# A Nanobody on a Helical Regulator: Greasy Patches Among Charges

This site poses a mixed chemical problem. The target offers leucine, valine and methionine side chains that reward greasy contact, but acids and bases crowd around them. A binder has to cover the greasy part without burying a charge there, and also give the charged residues suitable partners.

The target is a LysR-family transcriptional regulator from Clostridia, and the sequence shown may be one domain of it. LysR-type proteins are a large family of bacterial regulators that bind DNA. The binder is a nanobody, a single antibody domain that reaches its target mainly through three loops, CDR1, CDR2 and CDR3.

Every structure and every binding outcome described here was computed by a structure prediction model; none was measured.

Target sequence: MEIRVLRYFLVTAREQNITKAAELLHITQPTLSRQLAALEEELGTSLFIRGNKKITLTEKGILLKRRAMEILELEEKTLEELLDKEHLVEGSAGRGDFQRVV

Starting nanobody: QVQLVESGGGLVQPGRSLRLSCAASGYNFNSHITAWYRQAPGKQRELVASITKGGNTDYADSVKGRFTISRDNGKNTVYLQMNSLKPEDTAVYYCNVRIYDYWGQGTQVTVSS

A model of the two together, with the target as the first chain:
């Protein structure tokens, strides 16, 4: 389970609209739909209830939304701490090998 | 509903300056890592500058000394000051809020004689 797919799930859950979520994420709607279906298959459960108007969450989807927010916040805190030049340990010299984290 | 809007792009001559703005609505991103990316035709999107919650900044080597990223906490807005523009800076510029991977629609910057 990749953090990237948790972002896709969280944005879709917040927007309740897969097309709008795809626009915000700068990916195609078919790509987003496929990644979310793969996540549901990996977890062995449905996360969304589809309807004519909006996508809503199952009980498992509500749990995952809460946990995904916690995971994403921890990842960002970790990056903030690693990028803080005042806390770099011996052997680090700024931007070094830390080019991208996503 | 969340929306990120980039503005300030345009057509300018080499050596001139532009200031890009990224304004958010429906979400306060002052507490999140925010970055500017750019994409020239036929190239991959590349990181230009980033700013952390604590105010630490980082820049691509190609723009160091010429570009400055900043944040206005009161306006929910992140800026990119672009000085000494070169034709190589021609691209669509996107702002990104990293925690959720939110992107705006982009603003075109064209540097040409």
């Amino acid at each position: 389970m990749e953090i990237r797919v948790l972002r896709y799930f969280l944005v879709t859950a917040r927007e309740q609209n897969i097309t709008k979520a795809a626009e915000l994420l700068h990916i195609t709607q078919p790509t987003l739909s496929r990644q979310l279906a793969a996540l549901e298959e990996e977890l062995g459960t449905s996360l969304f209830i589809r309807g004519n108007k909006k996508i809503t969450l199952t009980e498992k989807g509500i749990l995952l939304k809460r946990r995904a927010m916690e995971i994403l916040e921890l990842e960002e805190k970790t990056l903030e701490e690693l990028l803080d030049k005042e806390h770099l340990v011996e052997g680090s010299a700024g931007r070094g090998d830390f080019q991208r984290v996503v | 509903q969340v929306q990120l809007v980039e503005s300030g792009g345009g057509l300018v001559q080499p050596g001139r300056s532009l200031r890009l703005s990224c304004a958010a609505s429906g979400y306060n991103f002052n507490s999140h890592i925010t970055a500017w990316y750019r994409q020239a035709p036929g190239k991959q999107r590349e990181l230009v500058a980033s700013i952390t919650k604590g105010g630490n900044t980082d820049y691509a080597d190609s723009v160091k000394g010429r570009f400055t990223i900043s944040r206005d906490n009161g306006k929910n807005t992140v800026y990119l000051q672009m000085n000494s523009l070169k034709p190589e800076d021609t691209a669509v510029y996107y702002c990104n809020v990293r925690i959720y991977d939110y992107w705006g629609q982009g603003t075109q910057v064209t540097v040409s004689s």

Residues are numbered sequentially along each chain, not by an antibody numbering scheme. Each mutant was built from the current lead, and replaced it only if its predicted binding was stronger.

## The starting contacts

In the starting model, CDR3 of the binder covered much of the greasy surface. Its Y100 packed on target L10 and L72, I99 on L72, E73 and E76, and Y102 on V11 and L24. Binder R98 formed a salt bridge with target E75, although it also lay close to the like charge of R7. CDR1 and CDR2 met the acidic side: H32 hydrogen-bonded to E76, the backbone of I33 did the same, and the backbone of K53 bonded to E80. Framework residues R45, Y94, W103 and G104 gathered around target H26.

## Three loops across the helices

The first mutant carried I33V + Y59D + Y102F. Its predicted binding was weaker, so the starting design remained the current lead. I33 had packed on target E76 and E80, and Y102 on V11 and L24, while Y59 had no steady contact. The model could not place this mutant with confidence, so its new contacts cannot be read. Valine is smaller than isoleucine and may have filled the space at E76 and E80 less well, but the three edits were not separated.

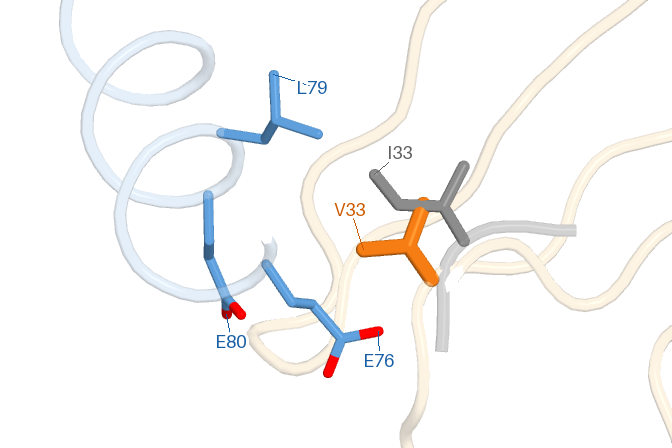
Close-up of I33V near target residues E76, L79 and E80, with the old side chain in gray, the new one in orange and the target's residues in blue. Each close-up shows one of several predicted models, with close polar atoms joined by dashes; the text follows the consensus of the predictions, so the two can differ.

Next came G54L + D58E + R98N. By the model, this mutant was far less likely to bind, and the lead stood. In the lead, G54 only grazed target E80 and D58 touched nothing steadily, whereas R98 held E75 through a salt bridge and packed on L79. No reliable placement emerged for the mutant. Asparagine carries no charge, so losing the salt bridge may have contributed.

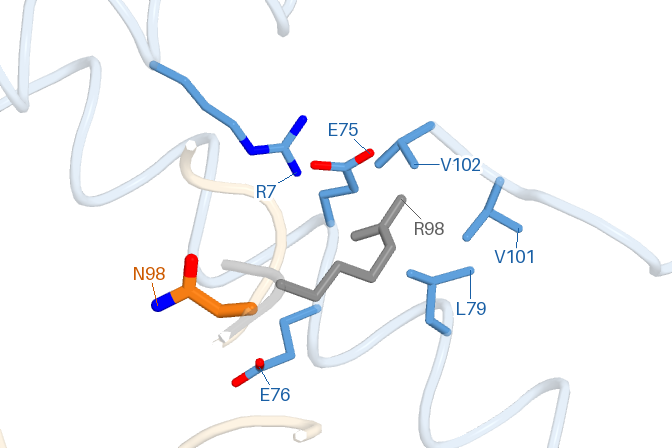
Close-up of R98N, laid onto the earlier design's pose, with target residues including R7, E75 and L79.

The mutant Y27R + G54A + I99V is expected to bind less well than the current lead, which was kept. Y27 had packed on target R14, and I99 had packed on L72, E73 and E76 while its backbone hydrogen-bonded to R7. The modelled position was again uncertain. Y27R sets a positive charge near the positive R14, a plausible source of repulsion, though either of the other edits could also have mattered.

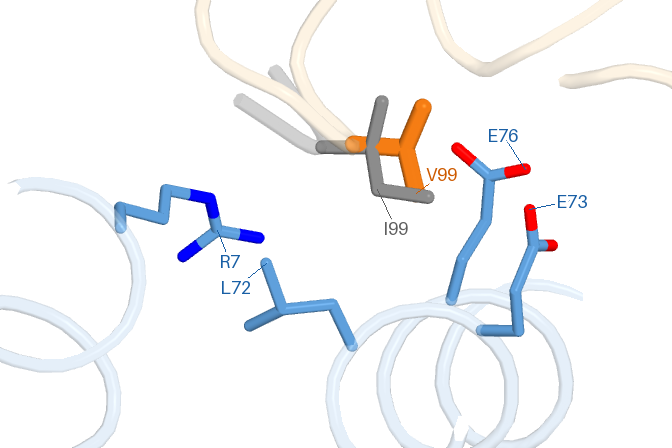
Close-up of I99V with target residues R7, L72, E73 and E76.

H32N + I99E + Y100F followed, and here the model expected binding to be hurt badly. The lead did not change. H32 had hydrogen-bonded to target E76, I99 had lain against L72, E73 and E76, and Y100 had packed on L10 and L72. None of these contacts could be confirmed in the mutant. I99E brings a negative charge up to two target acids, which probably repel it, but the combination leaves the share of each edit open.

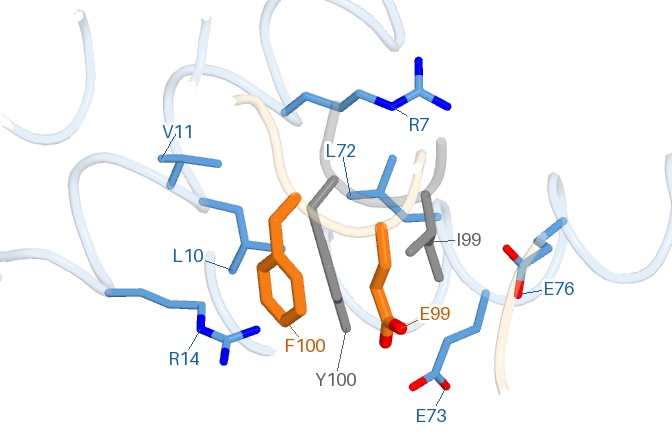
Close-up of Y100F and I99E, laid onto the earlier design's pose, with target residues including L10, L72, E73 and E76.

## The tip of CDR3 and the edge at E80

Y100F was then made alone. Predicted binding was stronger, and this mutant became the current lead. Where Y100 had packed on target L10 and L72, F100 packed on L10, R14 and M69, and the neighbouring Y102 gained a hydrogen bond to E15. Phenylalanine lacks tyrosine's polar hydroxyl, which likely suits a surface rich in leucine and methionine.

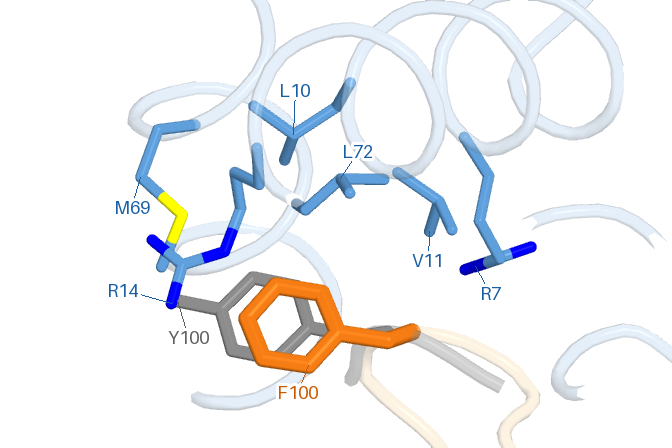
Close-up of Y100F with target residues including L10, R14, M69 and L72.

K53H, another single edit, gave far weaker predicted binding, so the F100 design stayed in the lead. K53 in CDR2 had packed on target E80, and its backbone had hydrogen-bonded to the same residue. The mutant had no trustworthy placement. Histidine is shorter than lysine and mostly uncharged at neutral pH, so it may be a poorer neighbour for an acid.

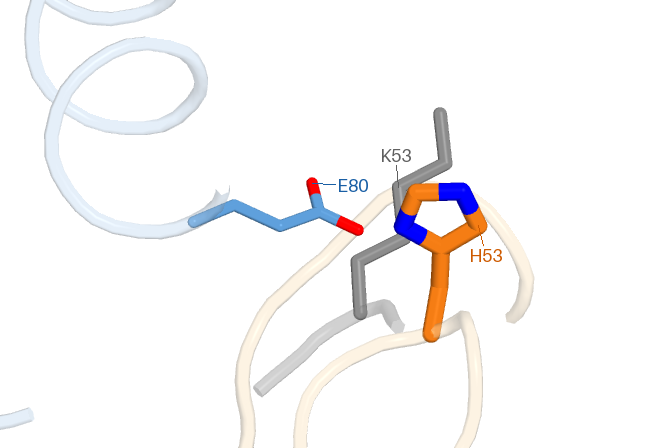
Close-up of K53H beside target residue E80.

The triple mutant I33M + I99V + F100L was, by the model, much less likely to bind, and the lead held. The original side chains had covered a run of target residues: I33 on E76 and E80, I99 on L72, E73 and E76, and F100 on L10, R14 and M69. The mutant's own contacts could not be resolved. All three replacements are greasy, so the difference may lie in size and shape rather than polarity.

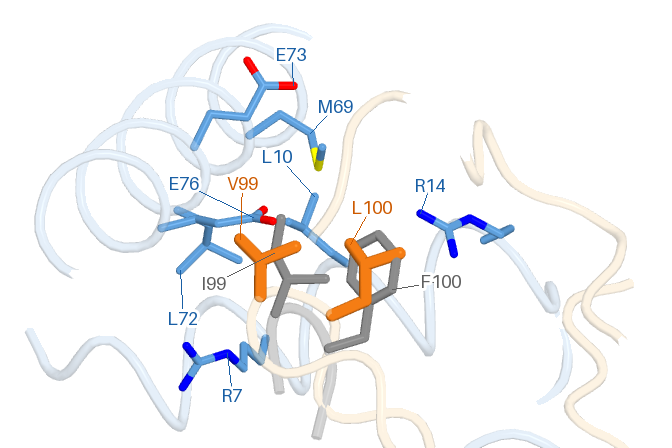
Close-up of I99V and F100L with target residues including R7, L10, M69 and L72.

F100E tested a charge at position 100 by itself. It is expected to hurt binding severely, and F100 was retained. The phenylalanine had packed on target L10, R14 and M69, and with glutamate no confident arrangement was found. Glutamate could in principle attract R14, but burying its charge against leucine and methionine is probably too costly.

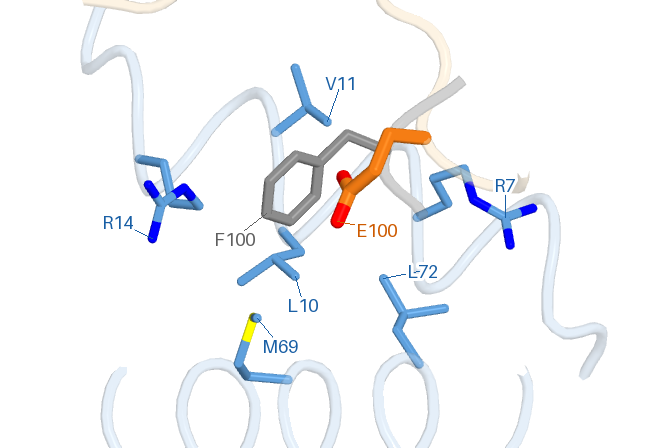
Close-up of F100E, laid onto the earlier design's pose, with target residues including L10, R14 and M69.

K53L, also alone, sharply weakened predicted binding, and the current lead kept its lysine. As before, K53 had packed on target E80 and bonded to it through its backbone, and the replacement left the model without a dependable pose. Leucine has no positive charge to offer the acid, which may explain part of the loss. A backbone bond does not itself require lysine, so the contacts leave some of the effect unexplained.

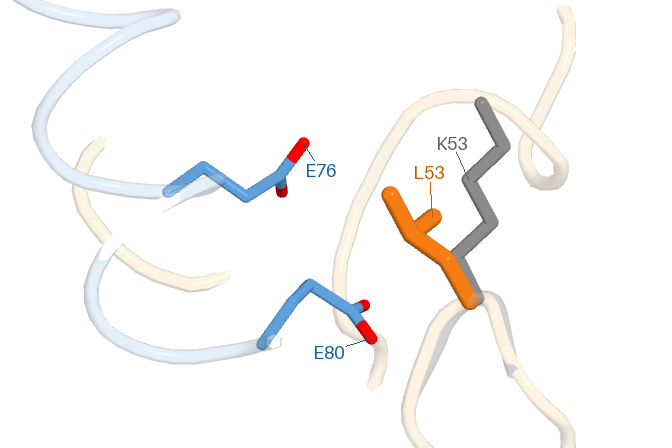
Close-up of K53L, laid onto the earlier design's pose, with target residues E76 and E80.

## From R14 to the acidic helix

Y27H + I99L + D101N produced a mutant with weaker predicted binding, and the lead was unchanged. This time the contacts could be read. H27 only brushed target R14, where Y27 had packed on it. L99 kept every contact of I99, and N101 made the same light contacts with R7, L24 and L25 as D101. Elsewhere, R98 gained a backbone hydrogen bond to R7, while N56 lost its hydrogen bond to D84. The thinner contact at R14 and the missing bond at D84 may account for the drop.

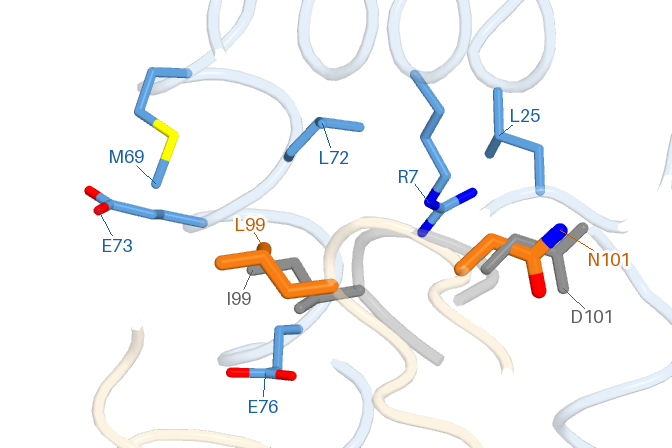
Close-up of I99L and D101N with target residues including R7, L25, L72, E73 and E76.

With G54Y + N56K + R98H, predicted binding was far weaker, and the mutant was not carried forward. The lead had a backbone hydrogen bond from G54 to target E80, a hydrogen bond from N56 to D84, and the salt bridge from R98 to E75. None could be verified in the mutant, whose placement was unclear. Histidine is usually a weaker positive partner than arginine, so the link to E75 may have suffered, but no edit was tested apart from the others.

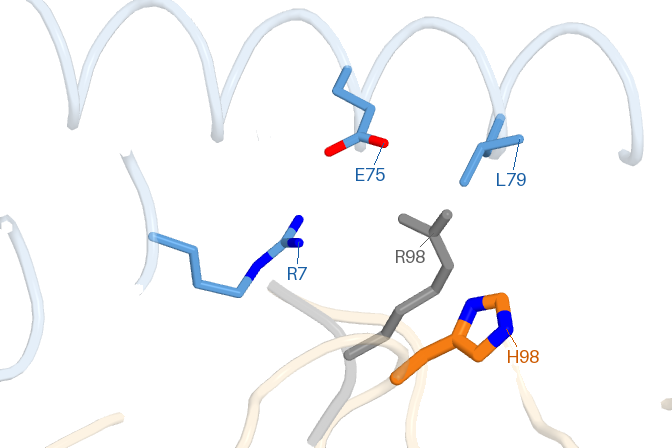
Close-up of R98H, laid onto the earlier design's pose, with target residues R7, E75 and L79.

Three CDR1 edits came together in Y27L + S31G + H32L. The model judged this mutant far less likely to bind, leaving the lead in place. Y27 had packed on target R14, S31 had lightly met E76, and H32 had hydrogen-bonded to E76. The new loop could not be positioned with confidence. Leucine cannot form a side-chain hydrogen bond, so H32L gives up that link to E76, one likely contributor among three.

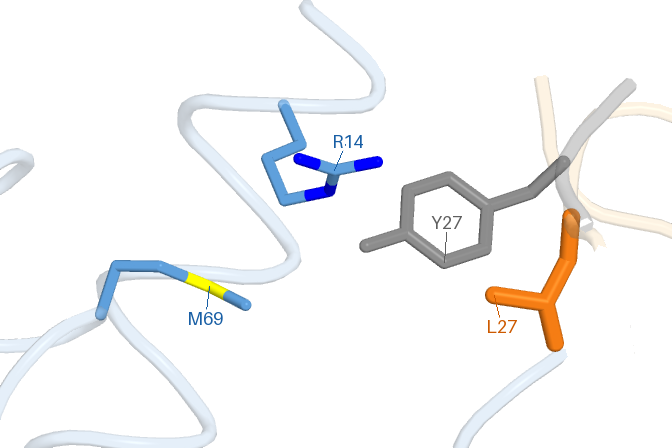
Close-up of Y27L, laid onto the earlier design's pose, with target residues R14 and M69.

I99F was a single edit, and it is expected to hurt binding greatly; I99 remained. The isoleucine had packed on target L72, E73 and E76, with its backbone bonded to R7. No firm pose was recovered with phenylalanine. Since both residues are greasy, the bulk of the aromatic ring is the likelier problem.

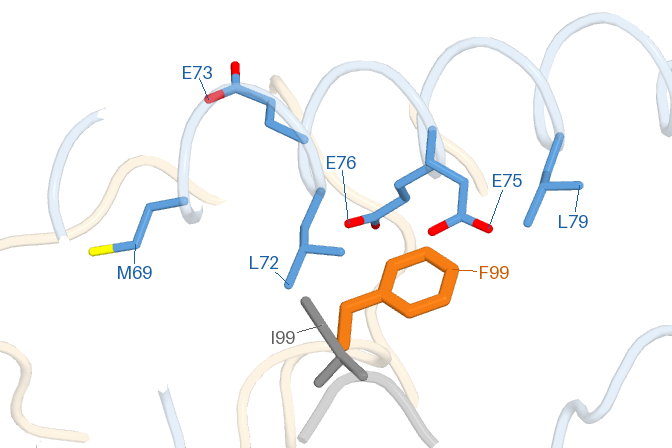
Close-up of I99F with target residues including L72, E73, E76 and L79.

## CDR3 against the leucines, CDR2 against D84

N56S + F100P + D101N gave a mutant with much weaker predicted binding, and the lead survived. S56 only skimmed target D84, where N56 had hydrogen-bonded. P100 packed on V11 and made a backbone bond to R7, but gave up L10, R14 and M69. N101 packed on R7 and L25. R98 gained a backbone bond to R7 as I99 lost its own, and I99 now packed on M69. Y27 came away from R14, and T52 from L83. Proline has no aromatic ring, so it probably covers the greasy surface less fully, although the triple does not isolate that edit.

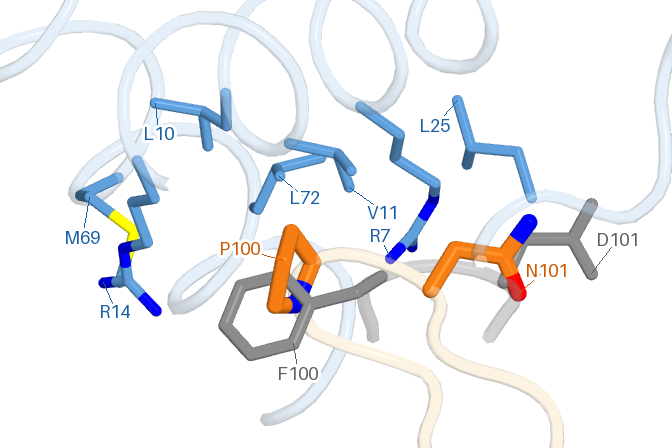
Close-up of F100P and D101N with target residues including L10, V11, R14, L25 and M69.

K53R + R98F + F100I fared no better than its predecessor: modelled binding fell far below that of the current lead, which stayed. K53 had been in contact with target E80, R98 with E75 and L79, and F100 with L10, R14 and M69. The mutant's contacts were not defined well enough to compare. Phenylalanine at 98 has no polar group to offer E75, which may be part of the cause.

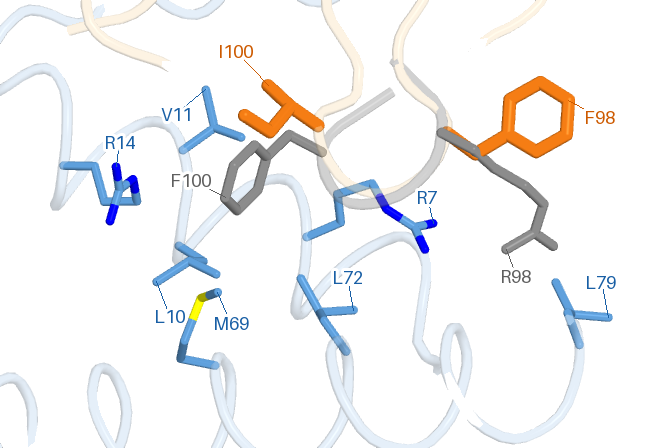
Close-up of R98F and F100I, laid onto the earlier design's pose, with target residues including R7, L10, M69 and L79.

## CDR3 and CDR2 at the target's far end

D58N + R98Y + D101N is expected to help: predicted binding was stronger, and the triple mutant became the current lead. Y98 replaced the salt bridge to target E75 with a hydrogen bond, packed on E75, E76, L79, F98 and R100, and made a backbone bond to R100. N58 packed on R95, which D58 had not touched steadily, and N101 packed on R100. Binder I33 and S50 also reached target F98, while K53 no longer packed on E80. Tyrosine can pair aromatic packing with a hydrogen bond and puts no positive charge near R7, a reasonable explanation, but the credit cannot be divided among the three edits.

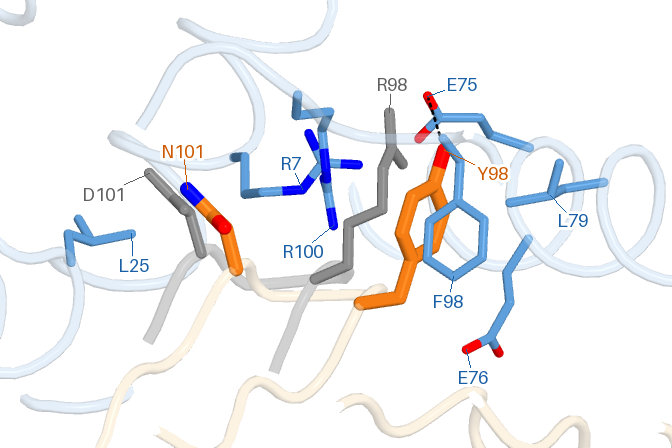
Close-up of R98Y and D101N with target residues including E75, L79, F98 and R100.

G54R, made alone, left predicted binding about the same, so the lead was not replaced. R54 kept the backbone hydrogen bond to target E80 and added a salt bridge with D84. Charged groups at a surface already interact well with water, so the new pairing may have brought little net benefit.

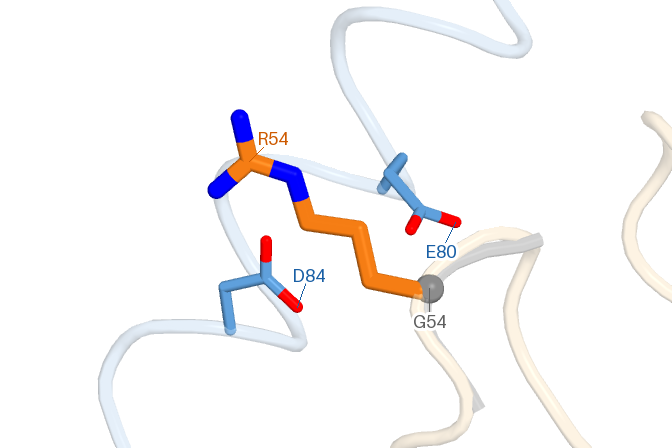
Close-up of G54R with target residues E80 and D84.

## CDR1 and CDR2 along the acids

S31K + T34V + N56S raised predicted binding, and this mutant was carried forward as the current lead. The changes in contact were small. K31 grazed target E76 just as S31 had, V34 was as free of steady contact as T34, and S56 kept the hydrogen bond to D84. Elsewhere, F100 gained packing on V11, and I33 lost its contact with F98. These contacts do not clearly explain the improvement, and the edits were not tested singly.

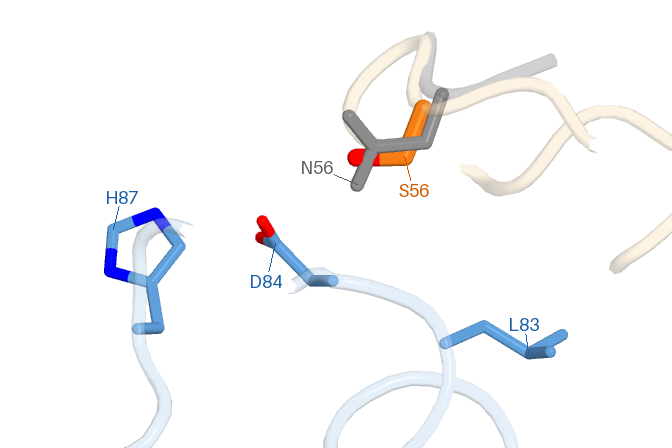
Close-up of N56S with target residues L83, D84 and H87.

S50D + G54D + S56G is, by the model, far less likely to bind, and the lead was kept. S50 had packed on target F98, G54 had bonded through its backbone to E80, and S56 had hydrogen-bonded to D84. The mutant lacked a confident pose. Two new acids in a loop that faces E80 and D84 would probably be repelled, though the loss of the serine at 56 may also have counted.

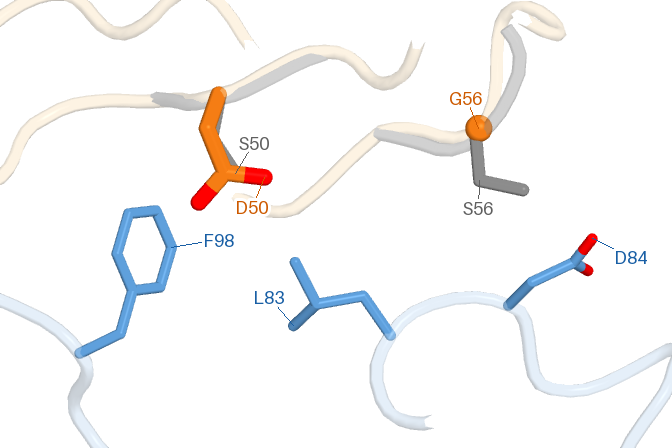
Close-up of S50D and S56G, laid onto the earlier design's pose, with target residues L83, D84 and F98.

## The assembled interface

The best design overall was therefore the S31K + T34V + N56S mutant, which also carried Y100F and D58N + R98Y + D101N. Its predicted binding is far stronger than that of the starting nanobody, and its interface was modelled with confidence.

Final nanobody: QVQLVESGGGLVQPGRSLRLSCAASGYNFNKHIVAWYRQAPGKQRELVASITKGGSTNYADSVKGRFTISRDNGKNTVYLQMNSLKPEDTAVYYCNVYIFNYWGQGTQVTVSS

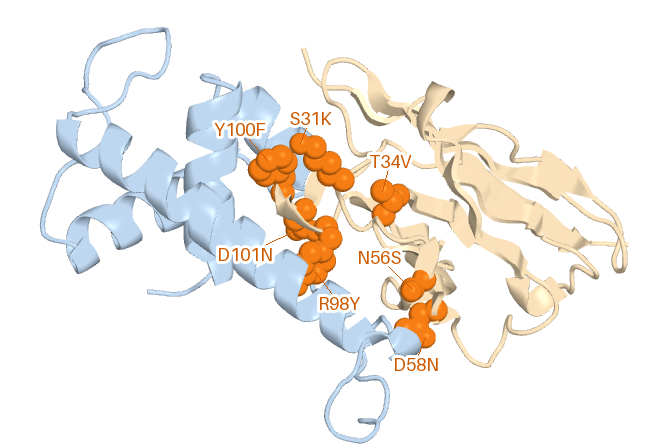
The whole final complex, with the target in pale blue, the binder in pale orange and the side chains that differ from the start as orange spheres.

## What this target wants from a binder

The predictions favor a greasy, aromatic side chain at position 100, facing target L10, V11, R14 and M69. Phenylalanine outdid tyrosine when tested alone, and glutamate alone was very costly. Leucine, isoleucine and proline appeared only in weaker combinations, so their individual effects remain uncertain.

Position 99 favors isoleucine against L72 and E73. Phenylalanine alone was strongly disfavored. Valine, leucine and glutamate appeared only in losing groups, and leucine kept the contacts, so the case against it is weak.

At position 98, tyrosine is the most promising choice, reaching E75, L79, F98 and R100, though its benefit was never separated from D58N and D101N. Asparagine at 101 also appeared in two weaker mutants, so it is no guarantee of improvement.

Along the acidic side, lysine at 53 is worth keeping: histidine and leucine each cost a great deal alone, while arginine was tried only in company. H32 and I33 hold E76 in the final model, and no combination that changed either one improved on its lead. Position 54 tolerated arginine without gain, and a small polar residue at 56 can serve D84, as serine does in the final design. Added acids near E80 and D84 are best avoided, as is a positive charge beside R14, although both cautions rest on combined edits.

The framework contacts around H26 were never varied, so keeping them is simply the cautious choice. In short, the predictions favor greasy and aromatic side chains over the leucines and methionine, hydrogen-bonding or positive partners for the acids, and no buried charge at the tip of CDR3.